Engineer: The target is a VapC9 PIN-like domain-containing protein from a Thermoproteota archaeon: MRSGKLLIIDSSLLMAIAEKRGLSLDRLFEDTLYKFELATTSSVLNELKKMASSKGGKALKARAALSIAEKLRIVDSVTEDVDTDVIEVAAKLRGIVATCDLELRRKAMRRGVPTLFLRSRKRLMVNSPVGGYLP

The starting binder is a nanobody: QVQLQESGGGLVQPGGSLRLSCAASGSISDSAVLGWYRQAPGKQREPVAISPDPSKTFYAEPVKGRFTISRDNAQNKVYLQMNSLKPEDTAVYYCWLIRLRRLEKSWGQGTQVTVSS

Predicted starting complex, target first:
């Protein structure tokens, strides 16, 4: 039996959770054998704060995502680039990057970091790199 | 899973007021993030008001000063007071709640608000 895993959630997935009616991480727990601890990085928080302070139509959506993020476990950033930071924090902690962003997923897999990726509006899939730290 | 049900919508003249109510089937903790979204005909659903906890509220720019979100955790209800209503406020209004353990999310069925002469 596998112990809990740290799920490092990026801005794109937090925004999707805040916006999309049918998307919920509780289904993730029903669909996998992993027990997850939910976290994000301080760089993701800062990115969401910037979006929430903007004057565009996405500001309140970003505020909703930020409100969720602020209640997760917050891991200190290791670099300034948000995508790189999410990946490197996950690598350091042997966690999983959770994202809706195809480019971030590709970068994480190349770095040897497993991903939880939203394939459709309702399906989340764990992808483990060959030789990575997840089976 | 918390069930949510909105009420209080209807037809109102410009300048009028409505109070939307959202009843939750289970307890609403102080840590739950809640809010109201709306969807106008032919438009995407957009947030209107967000309350991350009992002490904080945030509003979309078009409704600031006119709408007030509130919560009554003891009665498991969320409210949206809408004053100085305008035709552009016409939409289906949905209440919304996220419990932060496992990010469990609930949406209501919606209540129609129509502002016209």
């Amino acid at each position: 039996m596998r112990s809990g895993k740290l799920l490092i959630i990026d801005s794109s997935l937090l925004m999707a959770i805040a916006e999309k009616r049918g998307l919920s991480l509780d289904r993730l727990f029903e669909d996998t054998l992993y027990k997850f601890e939910l976290a994000t990085t301080s760089s993701v928080l800062n990115e969401l704060k910037k979006m929430a302070s903007s004057k565009g139509g996405k500001a309140l959506k970003a505020r909703a995502a930020l409100s969720i993020a602020e209640k997760l476990r917050i891991v200190d950033s290791v670099t300034e680039d948000v995508d790189t930071d999410v990946i490197e924090v996950a690598a350091k902690l042997r966690g999983i990057v959770a994202t809706c962003d195809l480019e971030l997923r590709r970068k994480a897999m190349r770095r040897g970091v497993p991903t939880l990726f939203l394939r459709s509006r309702k399906r989340l899939m764990v992808n483990s790199p060959v030789g990575g730290y997840l089976p | 899973q918390v069930q949510l049900q909105e009420s209080g919508g209807g037809l109102v003249q410009p300048g009028g007021s409505l109070r939307l109510s959202c009843a939750a089937s289970g307890s609403i903790s102080d840590s739950a993030v809640l809010g109201w979204y709306r969807q106008a005909p032919g438009k995407q659903r957009e947030p209107v008001a967000i309350s991350p906890d009992p002490s904080k509220t945030f509003y979309a720019e078009p409704v600031k000063g006119r709408f007030t979100i509130s919560r009554d955790n003891a009665q498991n209800k969320v409210y949206l007071q809408m004053n100085s209503l305008k035709p552009e406020d016409t939409a289906v209004y949905y209440c919304w709640l996220i419990r932060l353990r496992r990010l469990e999310k609930s949406w209501g069925q919606g209540t129609q608000v129509t502002v016209s002469s």

Numbering runs sequentially along each chain, without an antibody scheme. How does the binder sit?

Analyst: All structures and binding effects here are inferred by computation, not observed. The binder lies against a largely helical surface. Its V33, I50, P52, W96, I98 and L100 cover the target helix bearing L60, A64, S67, I68 and K71, while its F58 rests against target R63. In CDR3, L103 meets target L38, I68 and L72, E104 lies near target D26, and K105 hydrogen-bonds to the target backbone at I17 and K20. Framework residues take part too, including Y37, P47 and W107.

Engineer: What consequence does F58Y have for binding?

Analyst: Essentially none is predicted. Either ring lies against target R63, and the added hydroxyl finds no evident partner. Binder Y94 picks up a contact with target R21, but the parent sequence stays.

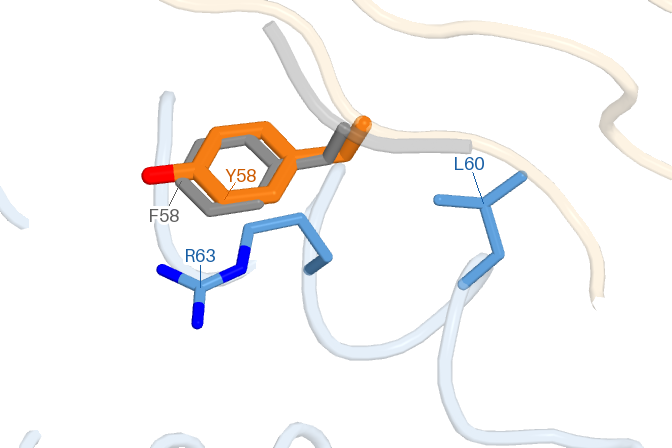
F58Y beside target L60 and R63, with the old side chain gray, the new one orange and target residues blue. Dashes in these pictures mark polar contacts in a single prediction; the text counts only contacts that most of the models share.

Engineer: Suppose someone swaps in F58Y, L100I and R102T. Is that an upgrade?

Analyst: No, more of a wash in the predictions. Y58 and I100 keep their target partners, R63 and K71. The short T102 gives up target F29 and only grazes D26, while binder V33 loses K71 and L103 loses I68. Arginine at 102 seems dispensable in this combination.

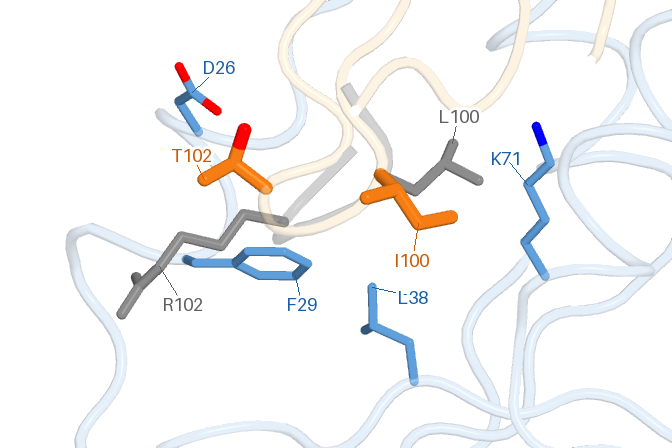
R102T and L100I with target D26, F29, L38 and K71.

Engineer: I'm worried A32S with F58Y might wreck binding. Should I be?

Analyst: No, the pair is predicted to leave binding alone. Neither alanine nor serine at 32 makes lasting contact with the target, and Y58 again takes phenylalanine's place against target R63.

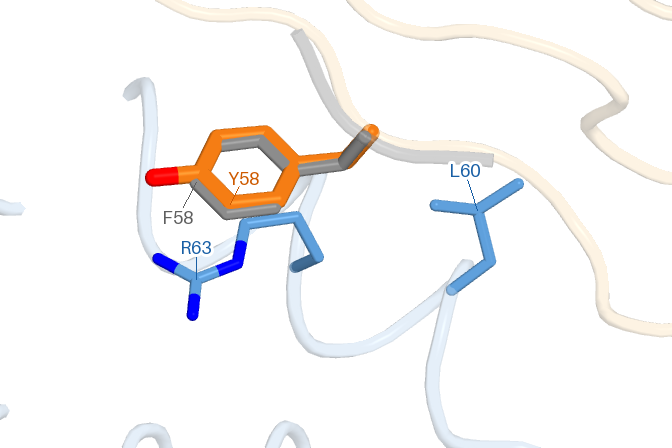
F58Y with target L60 and R63.

Engineer: Does S31G with L100Y help or hurt?

Analyst: It hurts predicted binding. In the parent sequence, both positions touch target K71, S31 through its backbone. The variant cannot be placed reliably, so its contacts offer no explanation. Glycine may loosen CDR1, or tyrosine may be too bulky.

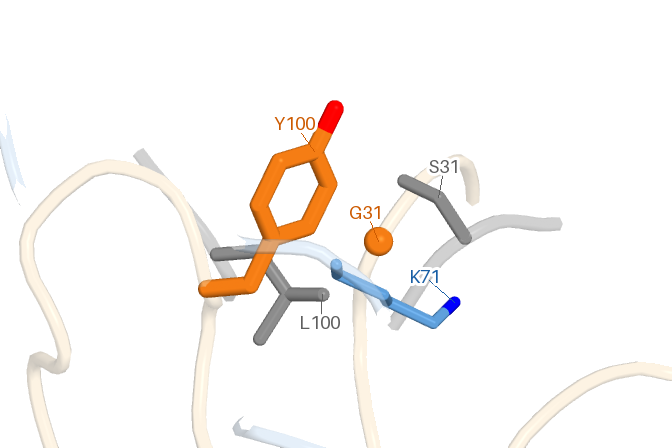
L100Y and S31G with target K71.

Engineer: Do F58M and L100I leave the target bound more firmly than the parent sequence does?

Analyst: No, far less firmly, by prediction, and no dependable arrangement emerges. Since L100I is tolerated in an earlier variant, suspicion falls on losing the flat aromatic face against target R63, though this pair does not isolate that.

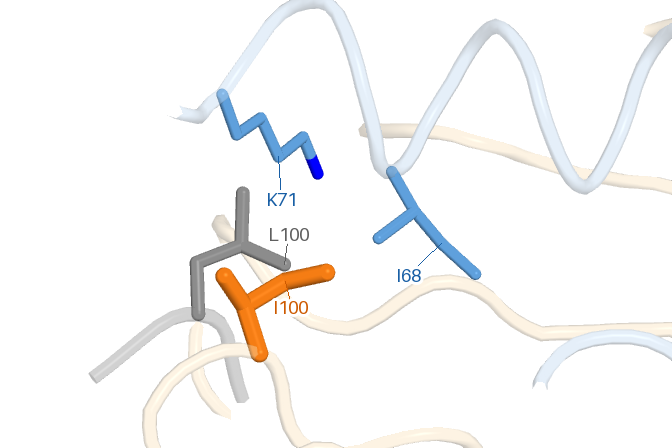
L100I with target I68 and K71.

Engineer: Does the variant with S31D and L103S hold on more tightly?

Analyst: Seemingly not; its modelled grip loosens. D31 keeps the backbone hydrogen bond to target K71, but S103 leaves the hydrophobic patch of target L38, I68 and L72 for E30. The binder shifts, losing its P52 bond to K71 and its R102 contact with F29. A small polar serine probably cannot replace leucine on that patch.

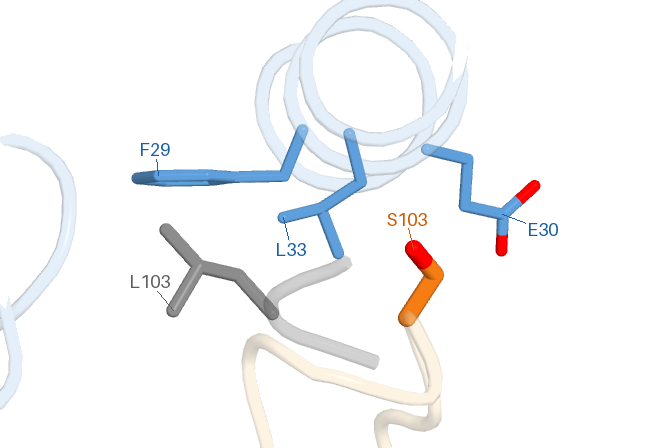
L103S with target F29, E30 and L33, the old binder overlaid on the new pose.

Engineer: What do R102W, L103Y and K105E do to binding?

Analyst: Predicted binding becomes much weaker, with no trustworthy placement. The old residues touch target F29, the hydrophobic patch, and the backbone of I17 and K20, respectively. Glutamate cannot donate hydrogen bonds to backbone carbonyls as lysine does, and the large rings may crowd the site, but the blame cannot be divided.

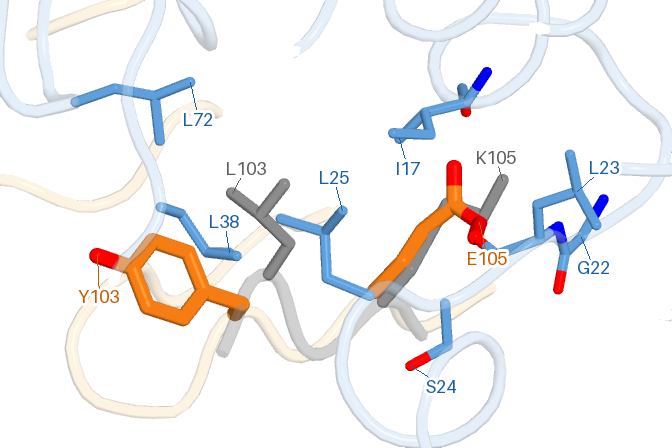
L103Y and K105E with target residues including I17, L23, L38 and L72.

Engineer: Would swapping in S31N, F58Y and E104S be an upgrade?

Analyst: Yes, a predicted upgrade, and all three enter the parent sequence. N31 keeps the backbone bond to target K71, and Y58 stays on R63. Where E104 puts a negative charge near target D26, S104 hydrogen-bonds to it. Binder W96 also gains target A18. Replacing repulsion with a hydrogen bond is the likeliest reason, as F58Y alone is neutral, but S31N may contribute.

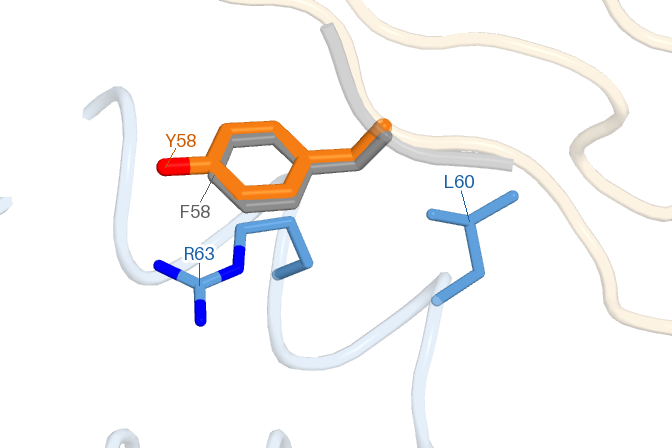
F58Y with target L60 and R63.

Engineer: Should I worry about D53Y, I98F and K105D?

Analyst: Yes, binding is predicted to worsen. Y53 makes fuller contact with target K71, and F98 reaches I17 as well as I68. But D105 only skims the stretch where lysine bonds to the backbone of target I17, K20 and L23, and binder W96, R102 and L103 also shed contacts. Losing the lysine's bonds plausibly outweighs the added packing.

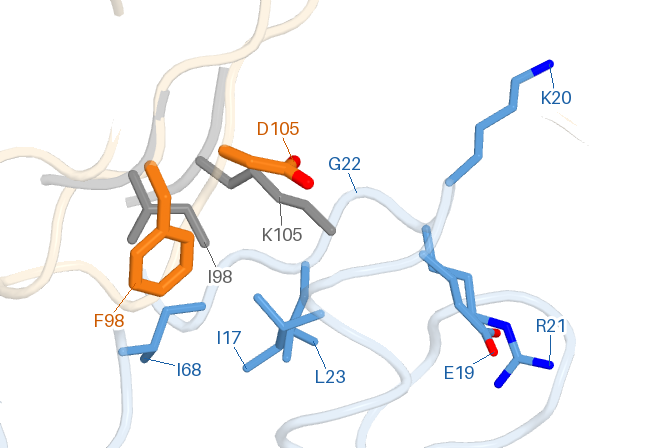
K105D and I98F with target I17, E19 through L23, and I68.

Engineer: Does L100I on its own help or hurt?

Analyst: It helps in the predictions and joins the parent sequence. Leucine touches target K71; isoleucine, branching nearer the backbone, also reaches I68. Binder R102 trades target F29 for a backbone-to-backbone bond with D26, and I50 gains R63, while W96 loses A18 and L103 loses I68. The fit to the helix may be snugger, although the earlier combinations suggest that any benefit depends on the surrounding sequence.

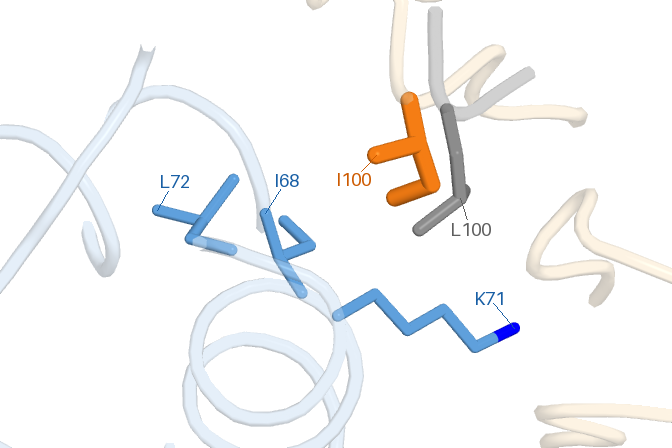
L100I with target I68, K71 and L72.

Engineer: I'm curious whether D30Q, I50W and Y59F leave the target more firmly bound.

Analyst: No, the computed hold is far weaker, and the binder's position becomes uncertain. D30 and Y59 only brush the target, whereas I50 nestles against its L60, R63 and A64. Tryptophan overfilling that space is a reasonable guess.

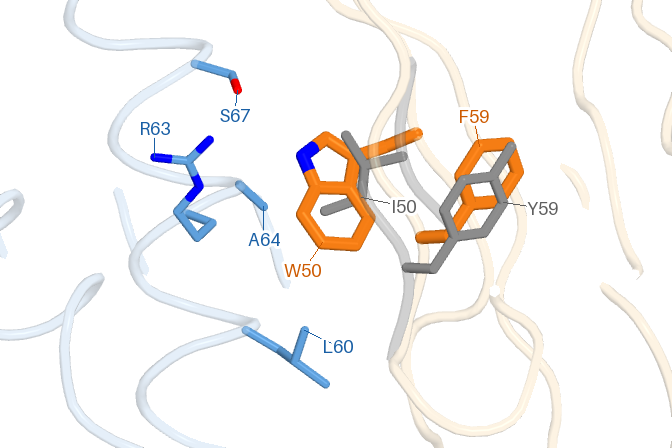
I50W and Y59F with target L60, R63, A64 and S67.

Engineer: Does the variant with V33H and Y59F grip more tightly?

Analyst: Seemingly not; its predicted grip loosens greatly, leaving no reliable structure. V33 sits against target S67 and K71, where a larger, polar histidine may not fit. Y59 merely grazes target L60, but Y59F appears in both this variant and the previous one, so it cannot be cleared.

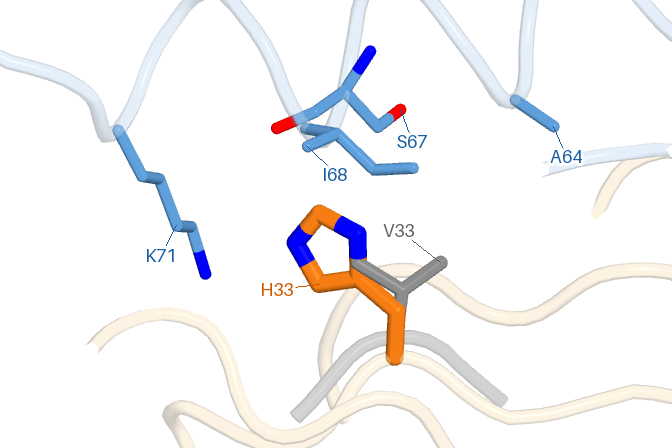
V33H with target A64, S67, I68 and K71.

Engineer: What consequence does P52L have?

Analyst: Binding is expected to become much weaker, from this mutation alone. Proline rests on target S67, and its backbone bonds to K71. With leucine, the binder has no convincing placement. The compact, rigid ring probably shapes CDR2 to fit the helix.

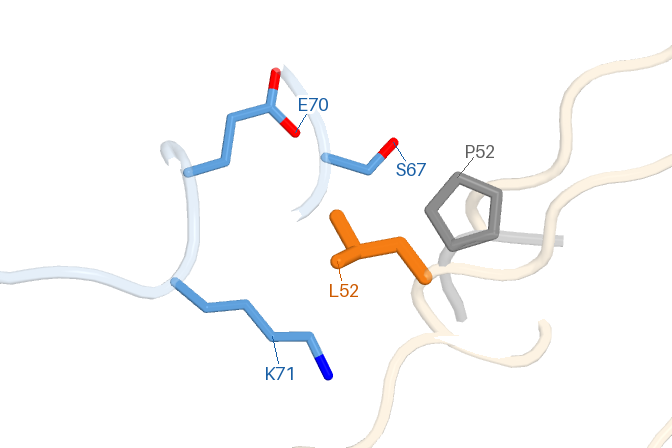
P52L with target S67, E70 and K71.

Engineer: Suppose Y59V goes in. Is that an upgrade?

Analyst: No, a predicted wash. Both side chains make only glancing contact with target L60, so the ring and hydroxyl seem unnecessary. That points toward I50W and V33H in the variants containing Y59F, without proving them responsible.

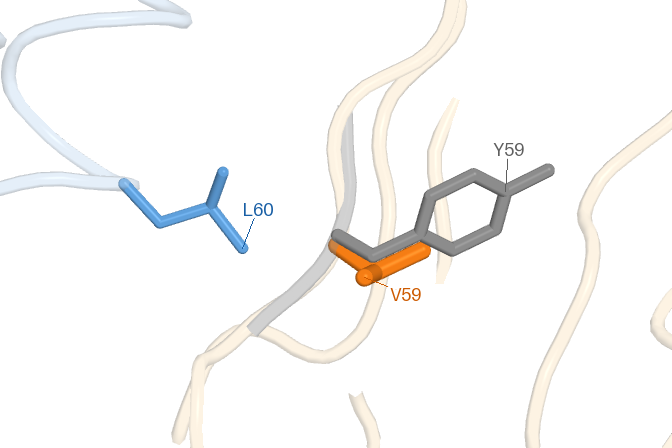
Y59V with target L60.

Engineer: Should I worry that N31R with I98V might wreck binding?

Analyst: No, they are predicted to enhance it, and both enter the parent sequence. R31 keeps its backbone bond to target K71 and adds a side-chain bond to K71's backbone. V98 touches target I17 as well as I68. Binder V33, Y37 and W96 gain packing against I68, A18 and A64, respectively, though I50 loses R63 and R102 loses D26. The new bond may help, or the smaller valine may let its neighbors settle closer; neither mutation is isolated.

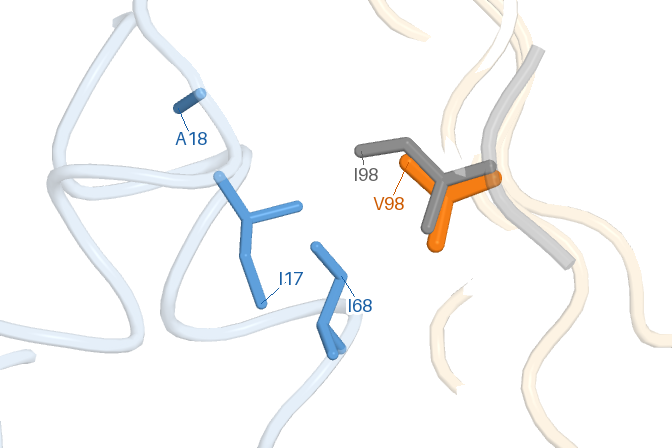
I98V with target I17, A18 and I68.

Engineer: Does V33P help or hurt?

Analyst: Neither, by prediction, so valine stays. Proline is similarly compact, keeping target S67 and I68 while losing K71. Changes elsewhere appear to cancel: for example, binder R102 regains its bond to target D26 while V98 loses I17.

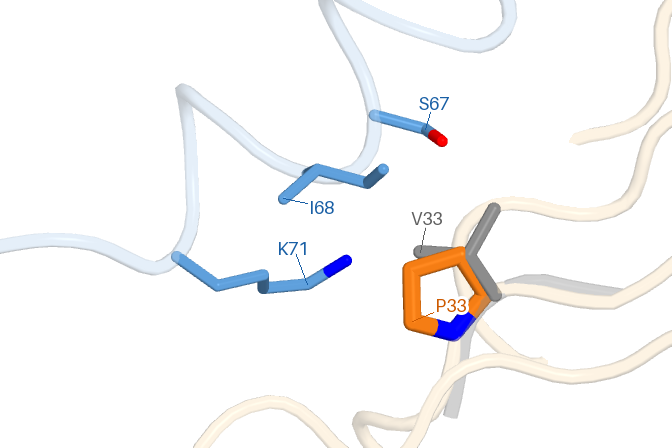
V33P with target S67, I68 and K71.

Engineer: Does D53S leave the target bound more firmly?

Analyst: No, about as firmly, as modelled. Aspartate hardly reaches target K71, and serine has no persistent contact. Despite the opposite charges, that aspartate and lysine seem to gain little from each other.

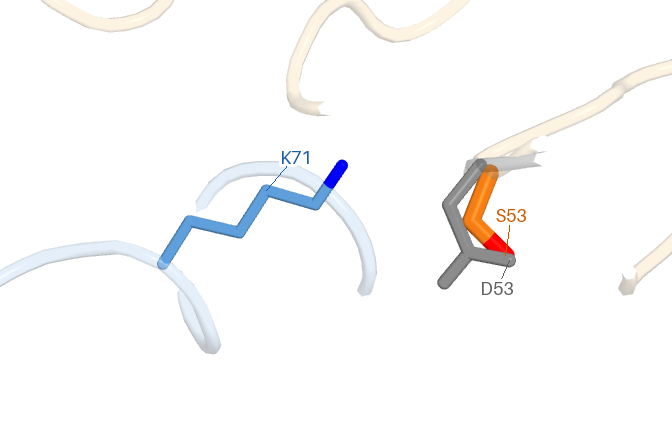
D53S with target K71.

Engineer: Does the variant with D30E, R31L and V98P hold on more tightly?

Analyst: Seemingly not; its computed grip is far looser. E30 loses a faint contact with target K71, L31 keeps only the bond from its own backbone, and P98 loses target I17 and scarcely meets I68. The binder shifts, and its V33, Y37 and P52 lose contacts too. Proline may distort the base of CDR3, though the other mutations could share the blame.

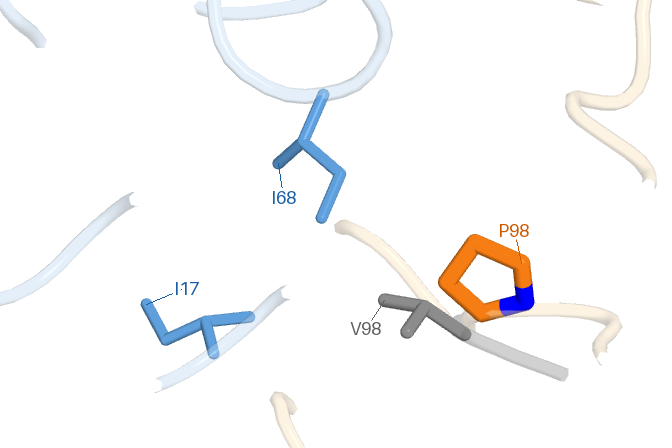
V98P with target I17 and I68.

Engineer: Which design comes out best overall?

Analyst: The one carrying S31R, F58Y, I98V, L100I and E104S relative to the start. It is predicted to bind far better, with a confidently modelled interface: QVQLQESGGGLVQPGGSLRLSCAASGSISDRAVLGWYRQAPGKQREPVAISPDPSKTYYAEPVKGRFTISRDNAQNKVYLQMNSLKPEDTAVYYCWLVRIRRLSKSWGQGTQVTVSS

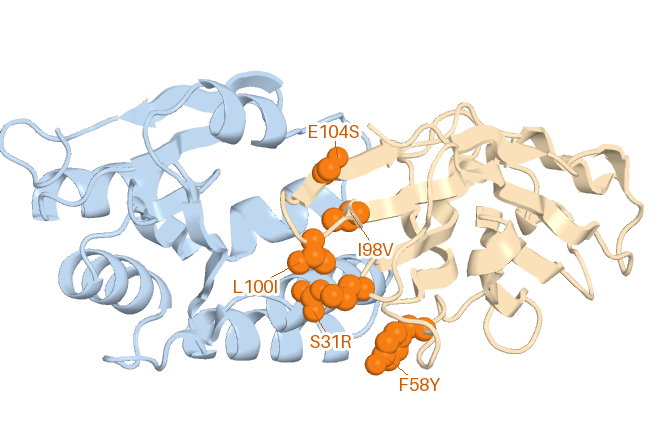
The final complex, with the target pale blue, the binder pale orange and side chains that differ from the start as orange spheres.

Engineer: What does this target want from a binder?

Analyst: The predictions favor compact hydrophobic side chains along the target helix from L60 to K71: valine or proline at binder position 33, isoleucine at 50 and 100, proline at 52 and valine at 98. They also favor an aromatic ring at 58 against target R63 and leucine at 103 near target L38.

The favored polar contacts are binder R31 to the backbone of target K71, S104 to target D26, and K105 to the target backbone around I17. Binder positions 32, 53 and 59 look more forgiving.

The predictions argue against leucine at 52 most directly. Less certainly, because these mutations come in combinations, they disfavor bulk at 33 or 50, proline at 98, serine at 103, and negative charge at 104 or 105.